User: A loop valine, followed by threonine, histidine and proline, marks the site on this DUF982 domain-containing protein.

The target is: MAEHAIHPPIHLVTHPDEPVRSLEAAAKVIRRHAGDQLDRKAEHVLHQIKSAATLEQAEAAGKTFRAWAEAEGLLLVPPEDRKRA

The starting minibinder is: SRELVREVEETLEEIARKTPPSDPELARIGERVRRIVEKAVREGTIPAFREAHKQLVDISEKLNLKTEARKEVLKNIHRLQYLLYEMVKELEAQ

Predicted starting complex, target first:
Amino acid sequence: MAEHAIHPPIHLVTHPDEPVRSLEAAAKVIRRHAGDQLDRKAEHVLHQIKSAATLEQAEAAGKTFRAWAEAEGLLLVPPEDRKRA
Amino acid sequence: SRELVREVEETLEEIARKTPPSDPELARIGERVRRIVEKAVREGTIPAFREAHKQLVDISEKLNLKTEARKEVLKNIHRLQYLLYEMVKELEAQ
């Protein structure tokens, strides 16, 4: 993985006190969550993480991971909280 | 809070709605989830909510996602994990 840091860290509902701080940690979350088989979406995110070689690619992989986590319902900050403080 | 409790009840009902009659194992999991969460809400203490959260994490990590219905139920179990965490945070702020 060319870029190891995710800023800001991503908090997940399963482990709210252990936020995801790197692409390596993000890959572990995907594998643990996917169970027996990675679906197409999870495979795409994992591939994007593993193939990231530049800062721009690493940033894109992090955003893709966040979107995947949100779609899986893993994100600690649910959509209704994003409207306003 | 009453809002969080209402959201919990709505989420438990959604799990029941998303559980097809053809998947009795998923129905049993949903009943276990309801029992765990309702007990924690009745007790209303930080340790009760943390224990329920821990049990739901264990259930969610062991759920075999062989059907789309199971994936939908899993998203609702994750929502319950979020709500339990918010209940802890609300009590800690008092």

How does it sit?

Expert: Binder helices 3 and 4 meet the target's loops around Val13 and Leu76. All structures and binding effects here are inferred by computation, not observed.

User: What does K75L do in helix 4?

Expert: Predicted binding is about the same, so the starting design remains the incumbent. Leucine rests against target Glu72 as lysine does, suggesting that the positive charge adds little.

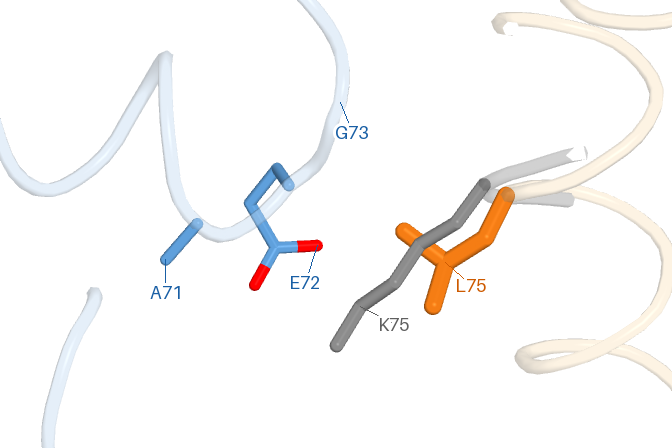
K75L beside target Ala71, Glu72 and Gly73, with the old side chain gray, the new one orange and target residues blue. Dashes in these pictures mark polar contacts in a single prediction; a bond that most other predictions lack is treated as absent in the text.

User: And V57I in helix 3?

Expert: It underperforms badly in silico and is dropped. Binder Val57 lies against target Thr14, whereas isoleucine yields no reliable bound arrangement. There may be no room for the extra carbon.

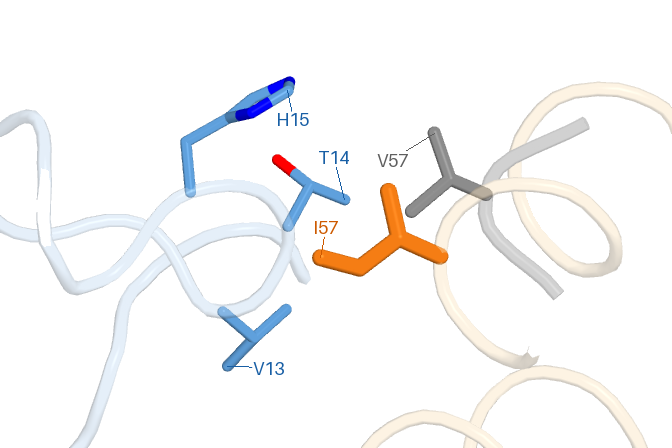
V57I near target Val13, Thr14 and His15.

User: What about V57I with K71G and Y85F in helix 4?

Expert: Predicted binding is much weaker, and the candidate is discarded. Binder Lys71 only grazes target Asp39 and Tyr85 covers target Pro16 and Leu76, but the candidate cannot be placed reliably. V57I does that alone, so the other replacements cannot be judged.

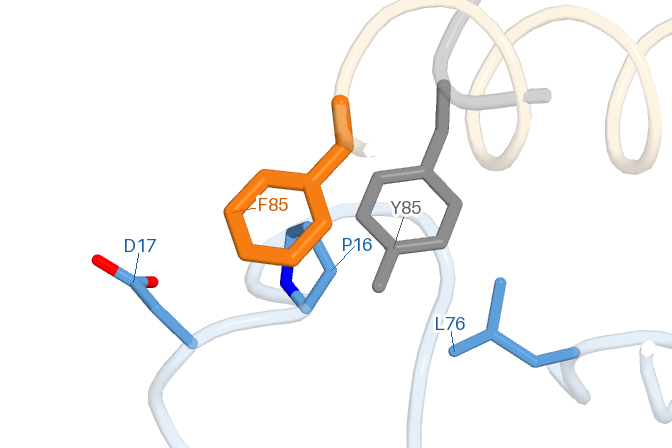
Y85F near target Pro16, Asp17 and Leu76.

User: How do L65R, H78Q and Y85M fare?

Expert: They are predicted to destabilize the complex and are not kept. Binder loop residue Arg65 hydrogen-bonds to target His33, which leucine only brushes, and binder Arg50 gains a salt bridge to target Asp17. In helix 4, Gln78 adds a backbone hydrogen bond to target Gly73 but loses histidine's packing on Gly73 and Leu74. Binder Met85 lets go of target Leu76, and Gln81 of target Val13. The lost packing may outweigh the polar gains.

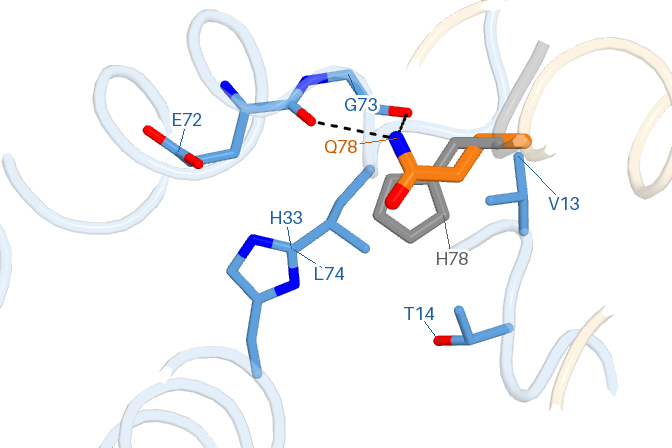
H78Q among target Val13, Thr14, His33, Glu72, Gly73 and Leu74.

User: What about V73F, H78L and Q81L, all in helix 4?

Expert: Predicted binding is much stronger, and this candidate becomes the incumbent. Binder Leu78 gives up histidine's hydrogen bond to the target Glu72 backbone but still covers Val13, Gly73 and Leu74. Binder Leu81 extends glutamine's contact with target Val13 to Thr14, and Leu65 settles against target Gln37. Position 73 has no lasting target contact either way. Leucines plausibly suit this nonpolar patch, though no replacement is isolated.

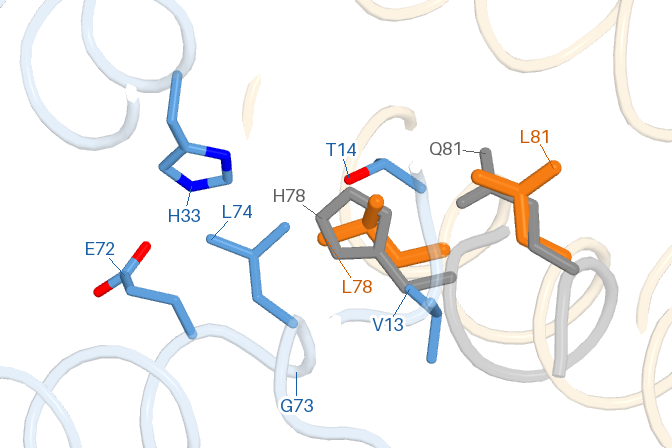
H78L and Q81L among target Val13, Thr14, His33, Glu72, Gly73 and Leu74.

User: What follows from H53E in helix 3?

Expert: The candidate underperforms severely in silico and is set aside. Binder His53 hydrogen-bonds to the target Val13 backbone and leans on Thr14; glutamate gives no dependable pose. It lacks the ring and normally cannot donate a hydrogen bond, and either could matter.

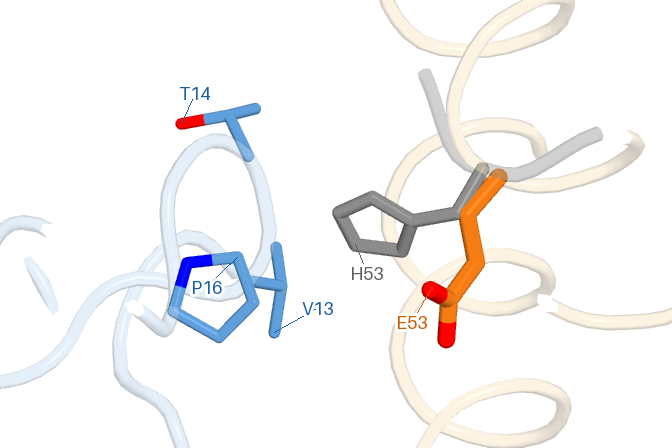
H53E near target Val13, Thr14 and Pro16.

User: And K66R in the binder's loop?

Expert: Predicted binding holds level, and the incumbent stays. Both positive side chains merely skim target Gln37. Binder Leu65 loses its packing there, at no evident cost.

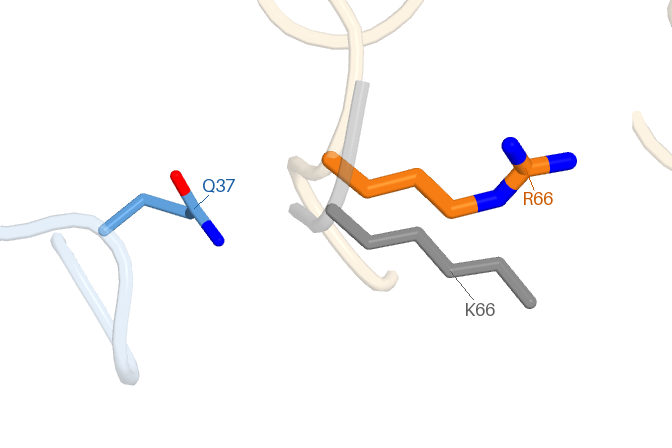
K66R near target Gln37.

User: What do E61A, L65F and K71L do together?

Expert: They are predicted to destabilize the complex greatly, and none is retained. In helix 3, Ala61 loses glutamate's faint contacts with target His15 and Arg32. Binder Phe65 only grazes target Gln37, where leucine nestles against Ala34 and Gln37, and Leu71 loses lysine's light touch on Gln37. These modest changes do not readily explain so large a drop.

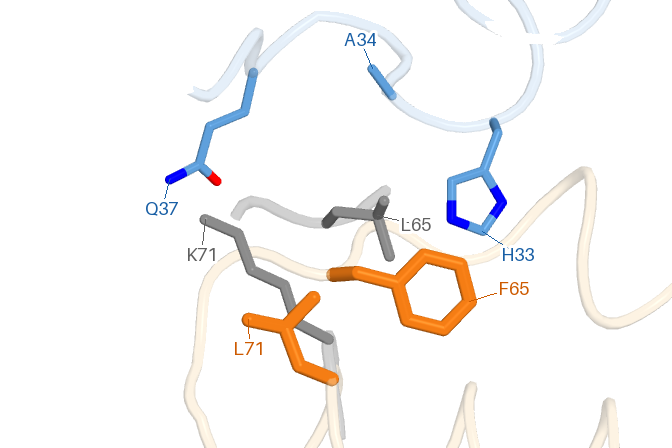
L65F and K71L near target His33, Ala34 and Gln37.

User: How about L65M?

Expert: It matches the incumbent in silico without displacing it. Methionine abandons leucine's contacts with target Ala34 and Gln37 and just brushes His33, so that loop packing seems dispensable.

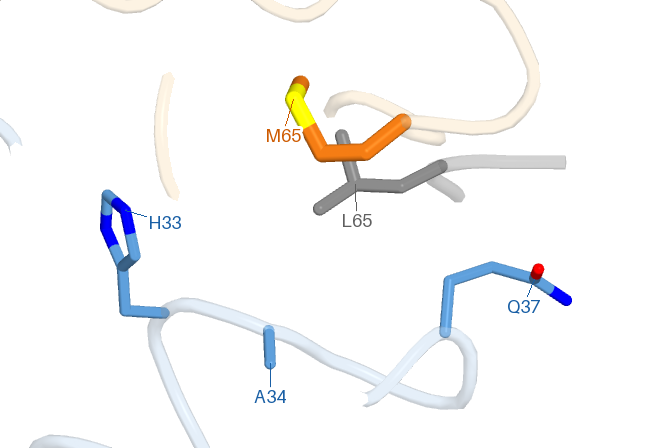
L65M near target His33, Ala34 and Gln37.

User: And L81F in helix 4?

Expert: Predicted binding is far weaker, so leucine stays. Phenylalanine still meets target Val13 and Thr14, but binder Tyr82 loses target Leu76 and binder Leu65 loses target Gln37. The bulky ring may shift the binder out of place.

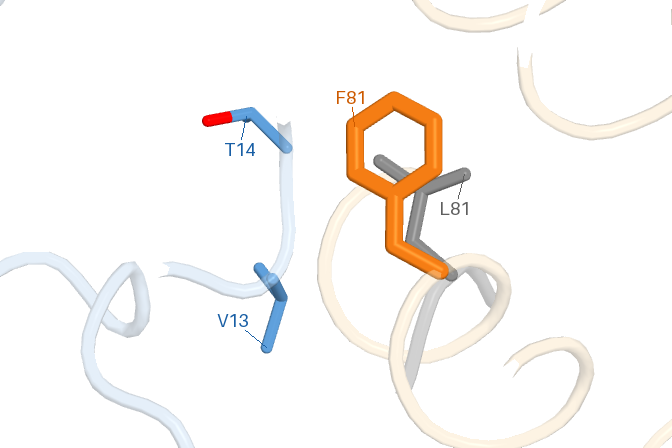
L81F beside target Val13 and Thr14.

User: What does Y82Q do, one position along?

Expert: It outperforms the incumbent in silico and takes its place. Tyrosine rests on target Leu76, whereas glutamine hydrogen-bonds to the target Val77 backbone and lies against Val77 and Arg82. Binder Glu7 gains a salt bridge to target Arg82, and binder Tyr85 and Glu86 reach target Pro79. The slimmer amide probably lets this target segment draw closer.

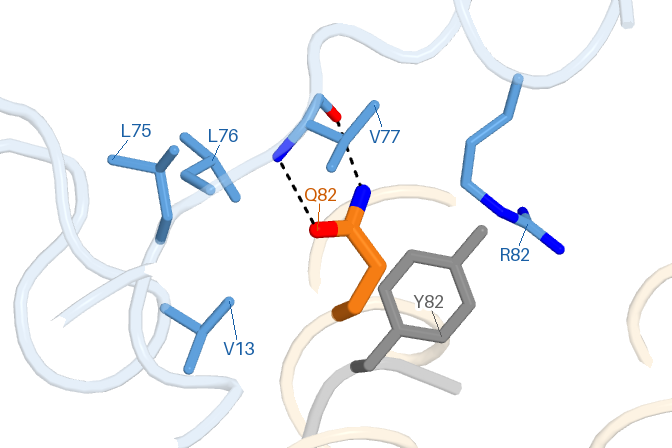
Y82Q among target Val13, Leu75, Leu76, Val77 and Arg82.

User: What about E7Q in helix 1?

Expert: The complex is predicted to be about equally stable, and glutamate is retained. Its salt bridge to target Arg82 becomes a hydrogen bond, so a neutral polar partner appears sufficient.

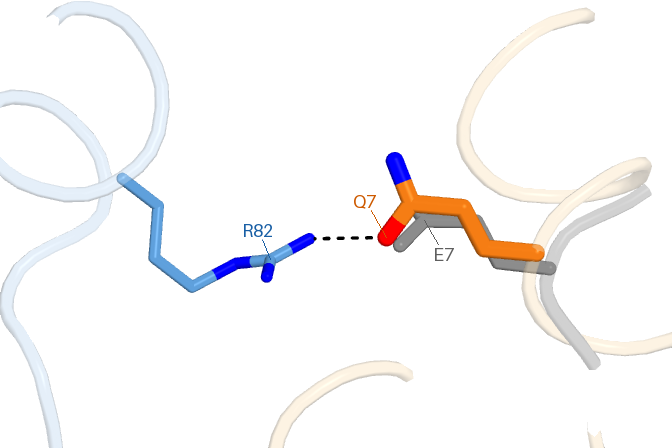
E7Q beside target Arg82.

User: And L74Y, L83A and Y85P in helix 4?

Expert: Predicted binding is much weaker, leaving the incumbent in place. Binder Tyr74 adds a hydrogen bond to leucine's contact with target His33, and Gln82 picks up target Val13 and Leu76. Binder Ala83 loses a slight touch on target Arg82. Binder Pro85 hardly reaches target Pro16, where tyrosine spans Pro16, Leu76 and Pro79. Proline also disrupts helices, making it a likely but unproven cause.

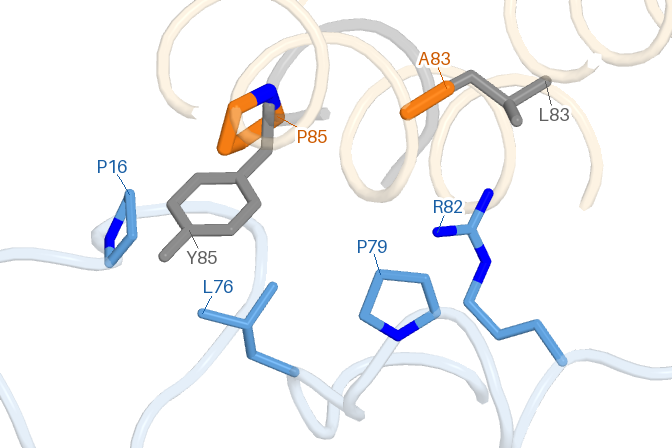
Y85P and L83A near target Pro16, Leu76, Pro79 and Arg82.

User: How do K71G, Q82I and L83A fare in that helix?

Expert: They underperform heavily in silico and are dropped. Binder Ile82 touches target Val13 instead of Val77 and Arg82, and its side chain cannot hydrogen-bond. Position 71 has no stable target contact either way, and Ala83 again loses target Arg82. Binder Glu61 gains a hydrogen bond to target His15, but binder Glu7, Lys75 and Glu86 part from target Arg82, Glu72 and Pro79, respectively. Losing the amide may be responsible, though glycine could also loosen the helix.

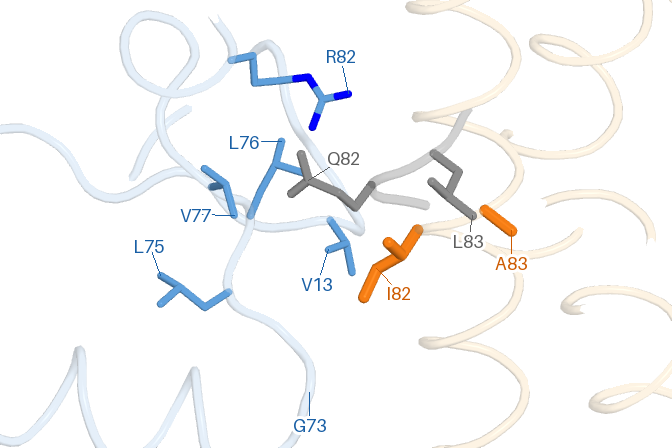
Q82I and L83A near target Val13, Gly73, Leu75, Leu76, Val77 and Arg82.

User: What happens with L81K?

Expert: It is predicted to destabilize the complex sharply and is not adopted. Leucine covers target Val13 and Thr14, while lysine gives no trustworthy pose, perhaps because burying a charge there is costly.

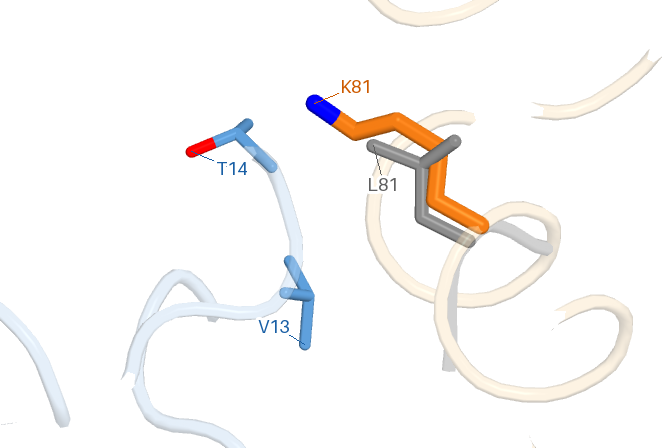
L81K near target Val13 and Thr14, with the variant laid onto the earlier design's pose.

User: And E61K in helix 3?

Expert: Predicted binding is essentially unchanged, and the incumbent stands. Glutamate's contact with target Arg32 disappears, as does binder Leu65's with target Gln37, so neither seems essential.

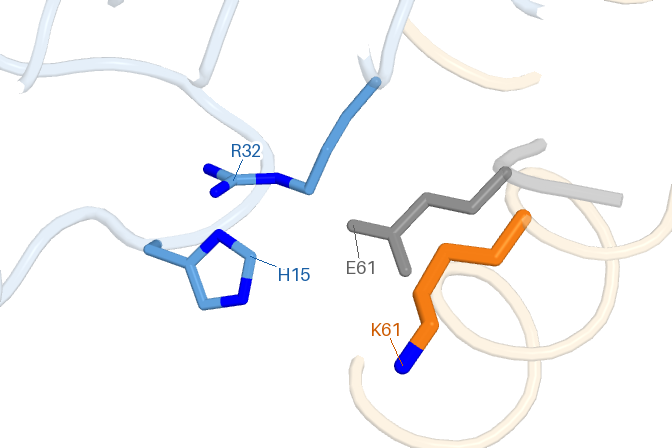
E61K near target His15 and Arg32.

User: Which design is best overall?

Expert: The one carrying V73F, H78L, Q81L and Y82Q. Its predicted binding is much stronger than the starting design's, and its interface is modelled confidently.

Its sequence is: SRELVREVEETLEEIARKTPPSDPELARIGERVRRIVEKAVREGTIPAFREAHKQLVDISEKLNLKTEARKEFLKNILRLLQLLYEMVKELEAQ

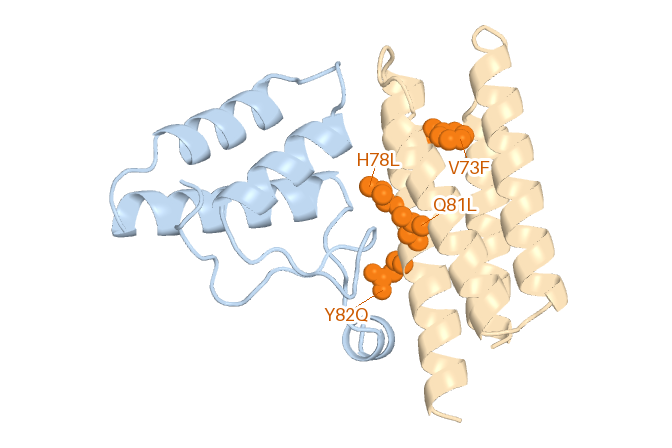
The final complex, with the target pale blue, the binder pale orange and side chains differing from the start as orange spheres.

User: What does this target want from a binder?

Expert: The predictions favor a snug fit around target Val13 and Thr14: leucines at binder positions 78 and 81, a small valine at 57, and histidine at 53 bonding to the target backbone. They favor glutamine at binder position 82 for the target Val77 backbone, and, less certainly, tyrosine at 85 across target Pro16, Leu76 and Pro79. Binder positions 7, 61, 65, 66 and 75 each tolerate a replacement. The predictions argue against extra bulk at 57 or 81, glutamate at 53, lysine at 81 and, probably, proline within helix 4.